# Reading a nanobody interface with a DUF5069 protein, substitution by substitution

The target was a DUF5069 domain-containing protein from Hyphomicrobiales, or possibly one domain of it: MPKSKAHHIDGAQFRFGLDEVGLSPERFADLFCNGRVKRVHEWLAGELPVPPWVPALLAAMVSPEGRTRAIATAEHLIAAGASSGSARESEPAAPPAAPRPPARRTTPPARS

The starting binder was a nanobody (VHH) of 123 residues: QLQLVESGGGLVQPGGSLRLSCEASGFTFSSYSMGWYRQAPGKQRELVAIISTVGTTNYADSVKGRFTISRDNAKNTVYLQMNSLRPEDTAIYYCAKLRIIITHYYNNRDAYWGKGTPVTVSS

The predicted pose of the binder on its target:
Amino acid sequence: MPKSKAHHIDGAQFRFGLDEVGLSPERFADLFCNGRVKRVHEWLAGELPVPPWVPALLAAMVSPEGRTRAIATAEHLIAAGASSGSARESEPAAPPAAPRPPARRTTPPARS
Amino acid sequence: QLQLVESGGGLVQPGGSLRLSCEASGFTFSSYSMGWYRQAPGKQRELVAIISTVGTTNYADSVKGRFTISRDNAKNTVYLQMNSLRPEDTAIYYCAKLRIIITHYYNNRDAYWGKGTPVTVSS
Repeated sequence: MPKSKAHHIDGAQFRFGLDEVGLSPERFADLFCNGRVKRVHEWLAGELPVPPWVPALLAAMVSPEGRTRAIATAEHLIAAGASSGSARESEPAAPPAAPRPPARRTTPPARS
Repeated sequence: QLQLVESGGGLVQPGGSLRLSCEASGFTFSSYSMGWYRQAPGKQRELVAIISTVGTTNYADSVKGRFTISRDNAKNTVYLQMNSLRPEDTAIYYCAKLRIIITHYYNNRDAYWGKGTPVTVSS
């Protein structure tokens, strides 16, 4: 069996993926690459390899619902970062926790 | 029911021209990239040209400058204009409905194929 390259795409494949989700290189850079449009063009030209998260994101945006959610999330984060003025805040917040512990209980089981 | 029906193939002399057509039905044509592939006897099927939903094209190096892919979404049809034909262009040409580019370049099991139209370039 030949070695798989299923998680890598080239610049031409990237261009077609952008077309299918309706994003220009500039818009993609603004939404998902911190405005680094030159980097996106380097991927399109084959001057740098396309990172694996790019095809994963494009695949998620194939559905109209996934596309809308991804774009809205990126726009919200951009707006939140601009209003906070401290995009480099390095608070190491854990991912949103599962349900909060009960407020009235202070003694979890001590079996461990 | 998904169908791709190719037409326009035939016998042509070197230097001649042919225009292939592929009429699609059974899916939302405007939502998919489309392509032409070809298979010569004893060879693997190879990409000839692809066209995105918005008209961006890409071609195999062997056909650049001689072949032009186009689409008409109102007619659910994709075309391949083949100029300056050479004997090495002899093959069965297949129309393909493509998934998004990331799946069909690495896993071509996701492409849907027509029955093909034969092209013979011969003196």

The site was mostly helical. One stretch of the target supplied A12, Q13, R15, F16, G17, D19 and E20, with loop residues I9 and D10 just before it. Another supplied the nonpolar P55, L58, A59 and V62.

In the starting model, the binder's CDR2 gathered around target R15, F16 and D19, while S33 in CDR1 hydrogen-bonded to target E20. CDR3 reached both helical stretches. Numbering is sequential along each chain and follows no antibody scheme.

All the structures here, and every gain, loss or tie, were computed rather than measured. Each step was compared with the parent sequence, meaning the best design up to that point.

## 1. S52→N

With S52→N in CDR2, the binder's predicted hold on the target loosened. Serine had sat against target F16 and D19 and hydrogen-bonded to D19. Asparagine can also donate a hydrogen bond, but its larger amide may not have fitted the same space. That remained an inference, since the variant could not be placed reliably on the target. S52 was kept.

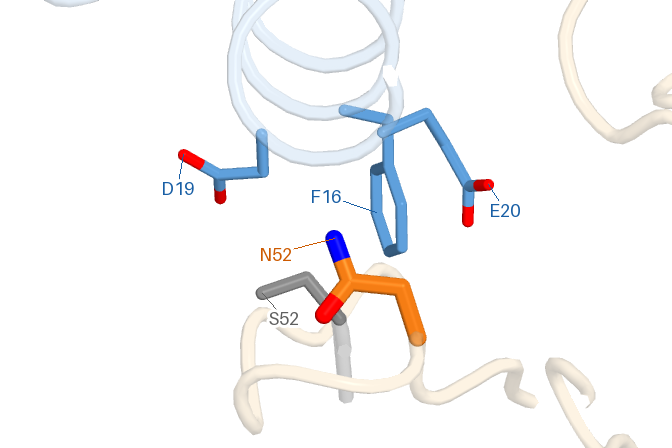
Binder S52→N beside target F16, D19 and E20, with the old side chain in gray, the new one in orange and target residues in blue. Dashes in these pictures mark polar contacts in a single prediction; the text goes by what most predictions agree on, which may be fewer bonds.

## 2. S33→H

The next substitution was S33→H in CDR1, and predicted affinity was roughly maintained. Serine's hydrogen bond to target E20 gave way to histidine resting against F16 and E20, and the backbone of binder I102 gained a hydrogen bond to target Q13. The new contacts may simply have offset the lost one. The parent sequence stayed as it was.

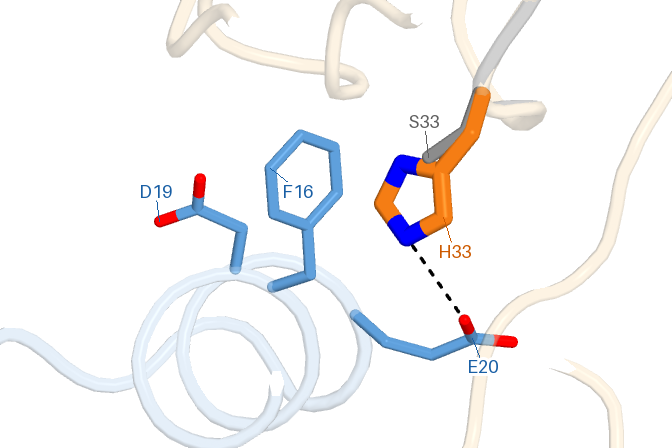
Binder S33→H with target F16, D19 and E20, the old binder superimposed on the new pose.

## 3. S33→I

The S33→I variant, built from the parent sequence, was predicted to be neither clearly stronger nor weaker. Isoleucine gave up the hydrogen bond to target E20 and leaned on F16, while binder T53 picked up a hydrogen bond to the backbone of target D19. Together with the histidine result, this suggested that the serine's bond to E20 was dispensable. The substitution was not carried forward.

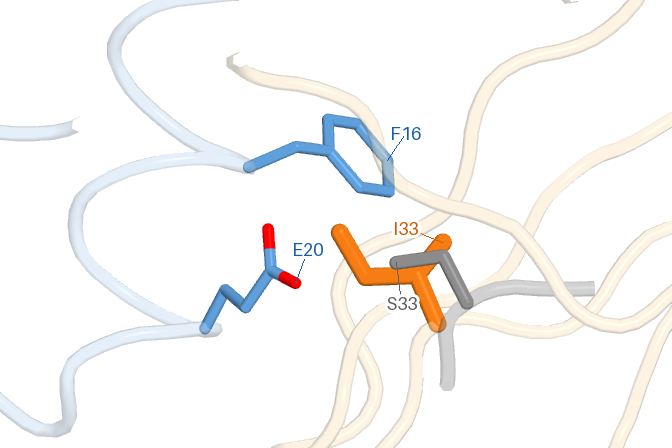
Binder S33→I near target F16 and E20.

## 4. I101→D

The I101→D variant was computed to be a weaker binder than the parent sequence. This CDR3 isoleucine had lain against the ring of target F16, and the aspartate variant gave no trustworthy pose. A likely reason was that a carboxylate is costly to strip of water and a poor partner for a phenyl ring, especially with acidic target residues nearby. I101 stayed.

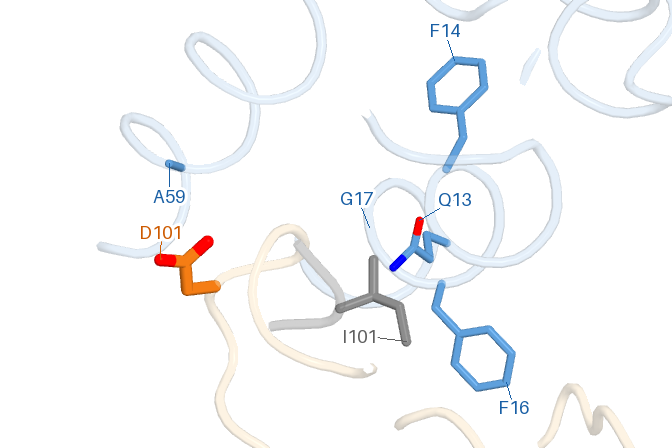
Binder I101→D overlaid on the earlier design's pose, with target Q13, F14, F16, G17 and A59.

## 5. S52→D

Given S52→D, modelled binding dropped sharply. Serine had hydrogen-bonded to target D19, whereas a charged aspartate has no side-chain hydrogen to donate and would put one negative charge beside another. Repulsion could explain why it fared worse than the similarly sized asparagine, though there was no reliable pose to check this against. The substitution was discarded.

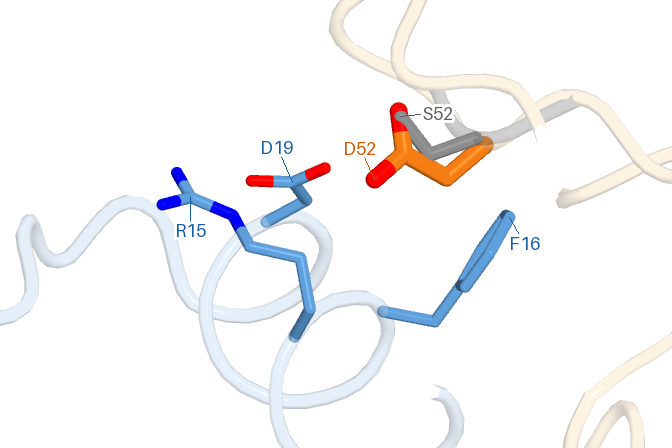
Binder S52→D placed on the earlier design's pose, beside target R15, F16 and D19.

## 6. Y105→G

The Y105→G variant gained predicted affinity. The CDR3 tyrosine had rested on target Q13, which glycine only grazed. Its neighbour, binder Y106, now settled against Q13 and hydrogen-bonded to that residue's backbone, while the bond between binder S33 and target E20 disappeared.

Removing a bulky ring and adding backbone flexibility may have let the loop present a better-placed side chain. A residue that touches the target is not necessarily the best occupant of its position. G105 entered the parent sequence.

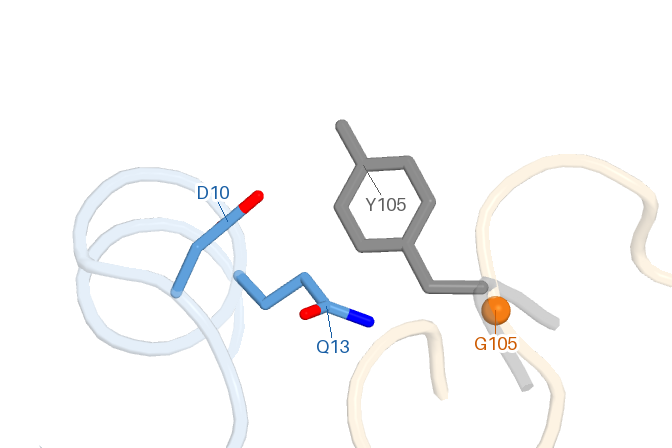
Binder Y105→G with target D10 and Q13.

## 7. T57→P and T103→I

With T57→P in CDR2 and T103→I in CDR3, the binder's computed grip tightened. Binder position 57 only brushed target F16, whether it held threonine or proline. At 103, threonine had hardly reached target A59, but isoleucine packed against it as binder I102 gave up that contact. Hydrogen bonds also appeared from the backbone of binder I101 to target Q13 and from that of I102 to target E20.

A more hydrophobic side chain plausibly suited the surface around A59, and proline may have stiffened CDR2. Neither substitution was tried alone, so the credit could not be divided. Both were carried forward.

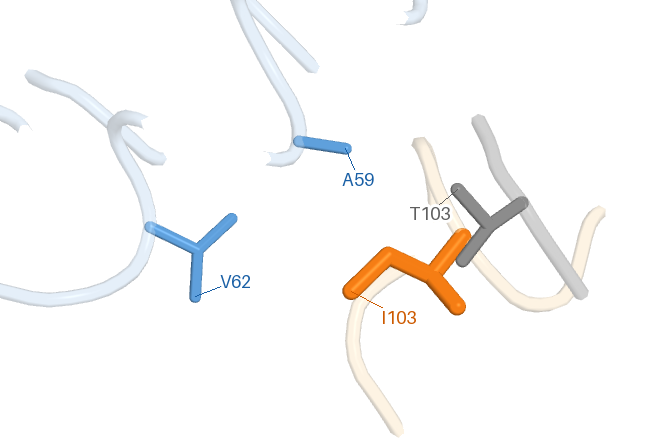
Binder T103→I next to target A59 and V62.

## 8. Y106→F

This step made Y106→F in CDR3, and predicted affinity improved greatly. Tyrosine had contacted target D10, A12 and Q13, with hydrogen bonds to D10 and the Q13 backbone. Phenylalanine made neither bond and lay against A12, Q13 and F16.

The two side chains differ only by a hydroxyl. Losing it may have freed the ring to move toward target F16 and bury more nonpolar surface. Interface hydrogen bonds replace bonds to water, so they can be worth less than they appear. F106 joined the parent sequence.

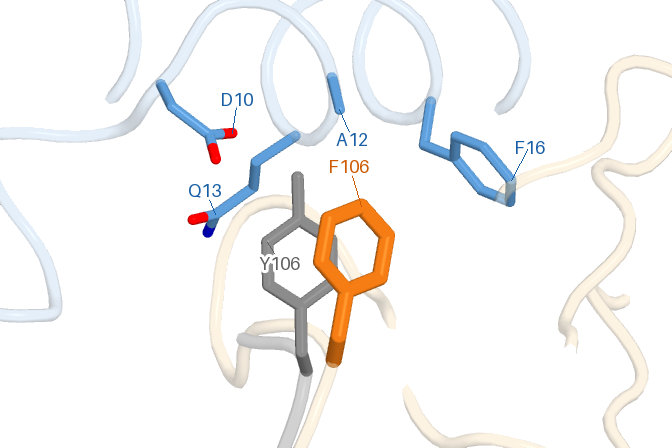
Binder Y106→F among target D10, A12, Q13 and F16.

## 9. N58→L

Built from that parent sequence, the N58→L variant was predicted to be the stronger binder. Both side chains at this CDR2 position touched target F16, and binder T56 lost its contact with target R15, so the contacts alone did not explain the gain. The chemistry offered a possible reason: leucine is close to asparagine in size but gives the phenyl ring a hydrocarbon neighbour in place of a polar amide. The leucine was kept.

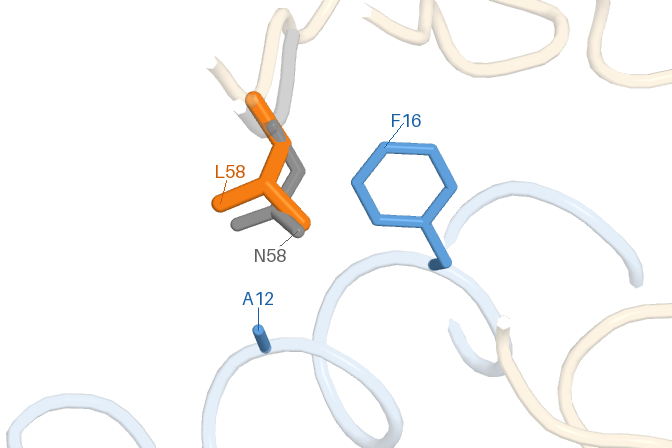
Binder N58→L beside target A12 and F16.

## 10. I101→F

The I101→F variant was modelled as a far weaker binder than the parent sequence. By now binder I101 fitted against target Q13, F16 and E20, with its backbone hydrogen-bonded to Q13 and E20. Phenylalanine found no consistent contact, the pose moved, and binder I102 lost its backbone bond to E20.

New contacts elsewhere, including a hydrogen bond from binder S33 to target E20, did not compensate. Hydrophobicity was apparently not enough here, and the ring was probably too bulky to let the loop lie close. I101 was retained.

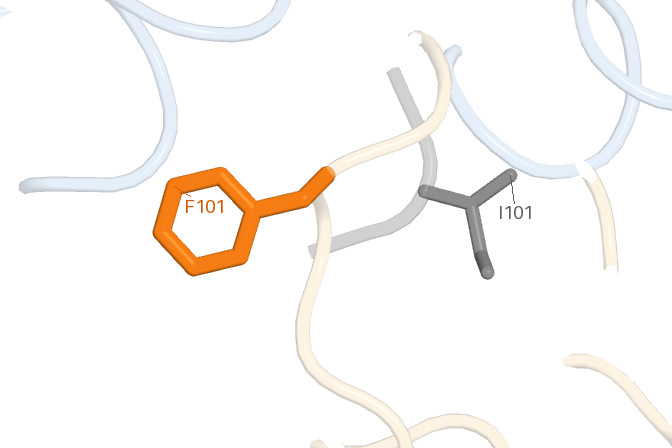
Binder I101→F, the old binder superimposed on the new pose, with no target residue near enough to draw.

## 11. S52→M

With S52→M, predicted binding fell steeply. Methionine removed the hydroxyl that had bonded to target D19 and put a long side chain where serine had tucked against F16 and D19. No dependable pose emerged, so crowding and the lost bond were only likely explanations. The parent sequence was unchanged.

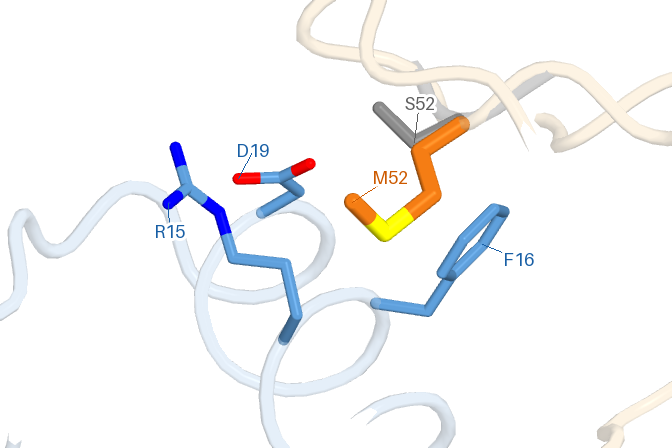
Binder S52→M overlaid on the earlier design's pose, with target R15, F16 and D19.

## 12. S52→F and V54→Y

The variant carrying S52→F and V54→Y in CDR2 lost a great deal of predicted affinity. Binder F52 touched target D19 and E20 but lacked serine's hydrogen bond and its F16 contact. Binder Y54 reached target V21 and R67, whereas valine had rested on D19. Binder S33 and I50 both came off target F16, and binder T53 lost its bond to the D19 backbone, although I102 regained target A59.

The added bulk seemed to pry the binder away from F16. The effect of Y54 could not be separated from that of F52, and neither was kept.

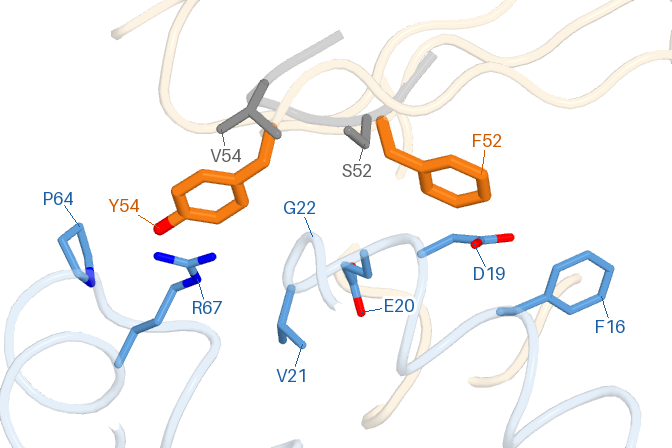
Binder S52→F and V54→Y with target residues including F16, D19, E20, V21 and R67, the old binder superimposed on the new pose.

## 13. S52→L

With S52→L, the modelled hold on the target loosened greatly. Leucine lay against target E20 instead of F16 and D19, and the binder shifted, bringing its T53 to target V62 and its V54 to target V21. Binder S33 and I50 again lost F16, and T53 lost its bond to the D19 backbone.

Leucine had been favored at binder position 58, which also bordered F16, but position 52 appeared to need something small that could bond to D19. Serine stayed.

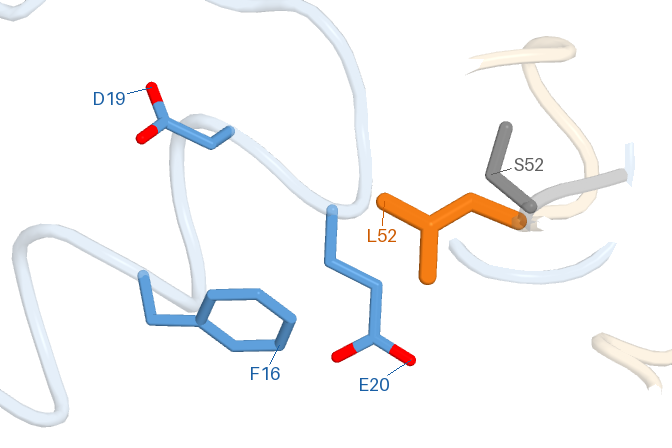
Binder S52→L near target F16, D19 and E20, the old binder overlaid on the new pose.

## 14. I101→V

Next came I101→V, with computed affinity about maintained. Valine preserved the backbone hydrogen bonds to target Q13 and E20 and the packing against Q13 and F16. It no longer packed against E20, while binder T56 regained target R15. Unlike aspartate or phenylalanine, valine shares isoleucine's nonpolar, beta-branched shape, which probably kept the loop seated. With no clear gain, the parent sequence kept I101.

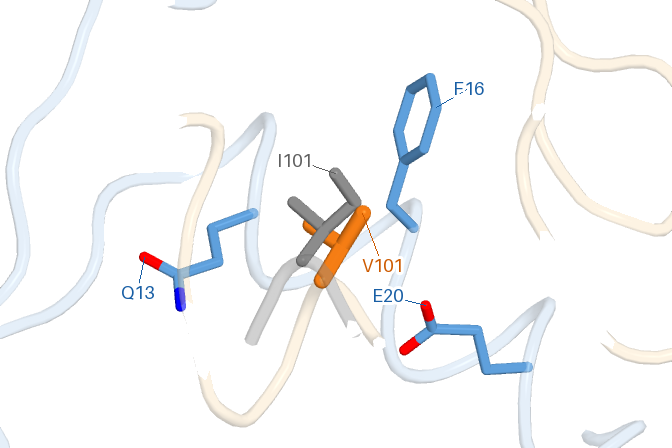
Binder I101→V with target Q13, F16 and E20, the old binder superimposed on the new pose.

## 15. I100→F and I102→F

A variant with I100→F and I102→F in CDR3 was built from the parent sequence and predicted to be much the weaker binder. Binder F100 touched target V62, as isoleucine had. Binder F102 kept target G17, P55 and L58 and added A59 and V62, but lost its backbone hydrogen bonds to Q13 and E20. Binder I101 also lost its bond to E20 and its packing against Q13, and binder S33 left target F16.

The rings may have reached more of the target at the price of lifting the loop's backbone away. Both were discarded.

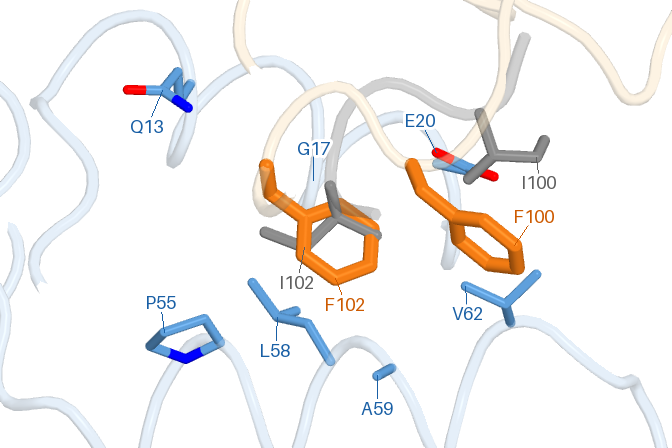
Binder I100→F and I102→F among target Q13, G17, E20, P55, L58, A59 and V62.

## 16. I102→F

The variant with I102→F alone was a far weaker predicted binder than the parent sequence. Phenylalanine kept target G17 and L58, exchanged P55 for A59, and again lacked the backbone bonds to Q13 and E20. The disturbance reached CDR2, where binder S52 let go of target D19, and a restored bond from binder S33 to target E20 did not make up for it.

This substitution was therefore sufficient for a large loss, probably because the ring overfilled the space between the target's helices. The effect of I100→F alone remained unknown. I102 was kept.

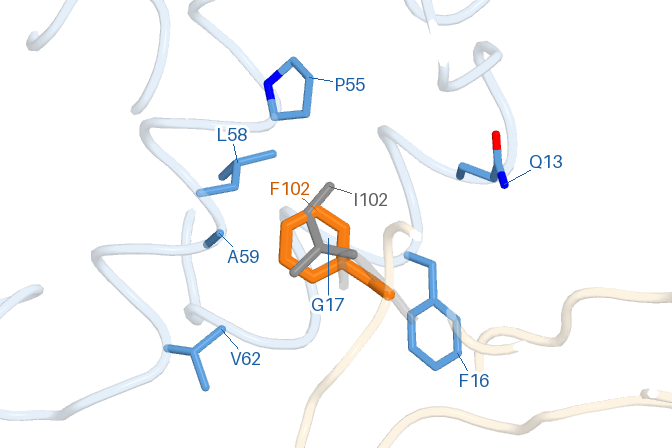
Binder I102→F with target Q13, F16, G17, P55, L58, A59 and V62.

## The resulting design

The best design was the parent sequence established in step 9, carrying T57→P, N58→L, T103→I, Y105→G and Y106→F. It was predicted to bind far better than the start, and its interface was modelled with confidence.

Its sequence was: QLQLVESGGGLVQPGGSLRLSCEASGFTFSSYSMGWYRQAPGKQRELVAIISTVGTPLYADSVKGRFTISRDNAKNTVYLQMNSLRPEDTAIYYCAKLRIIIIHGFNNRDAYWGKGTPVTVSS

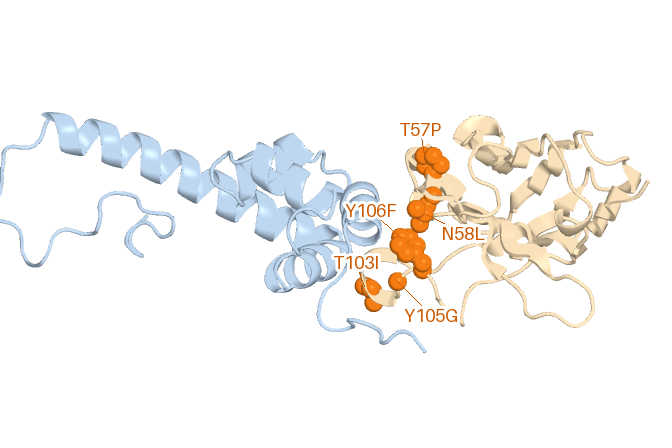
The whole final complex, with the target in pale blue, the binder in pale orange and the side chains that differ from the start as orange spheres.

## What this target wants from a binder

The predictions favored a largely nonpolar surround for target F16, supplied by binder I50, L58, I101 and F106. Phenylalanine was much preferred to tyrosine at 106, and glycine was preferred to tyrosine at 105. Target D19 called for polar partners, taking hydrogen bonds from binder S52 and T56 and, through its backbone, from T53.

In CDR3, the models favored branched aliphatic side chains: isoleucine or valine at 101 and isoleucine at 102, with the backbone of both bonded to target Q13 and E20. Binder I100, I102 and I103 covered the target's nonpolar P55, L58, A59 and V62, although I103 was only assessed together with P57. Binder position 33 was tolerant in the starting design, accepting histidine or isoleucine with little predicted change.

The predictions argued against replacing binder S52 with anything larger or acidic, putting aspartate at 101, or placing phenylalanine at 101 or 102. Added hydrophobicity was favored only where the S52 hydrogen bond and the CDR3 backbone bonds survived.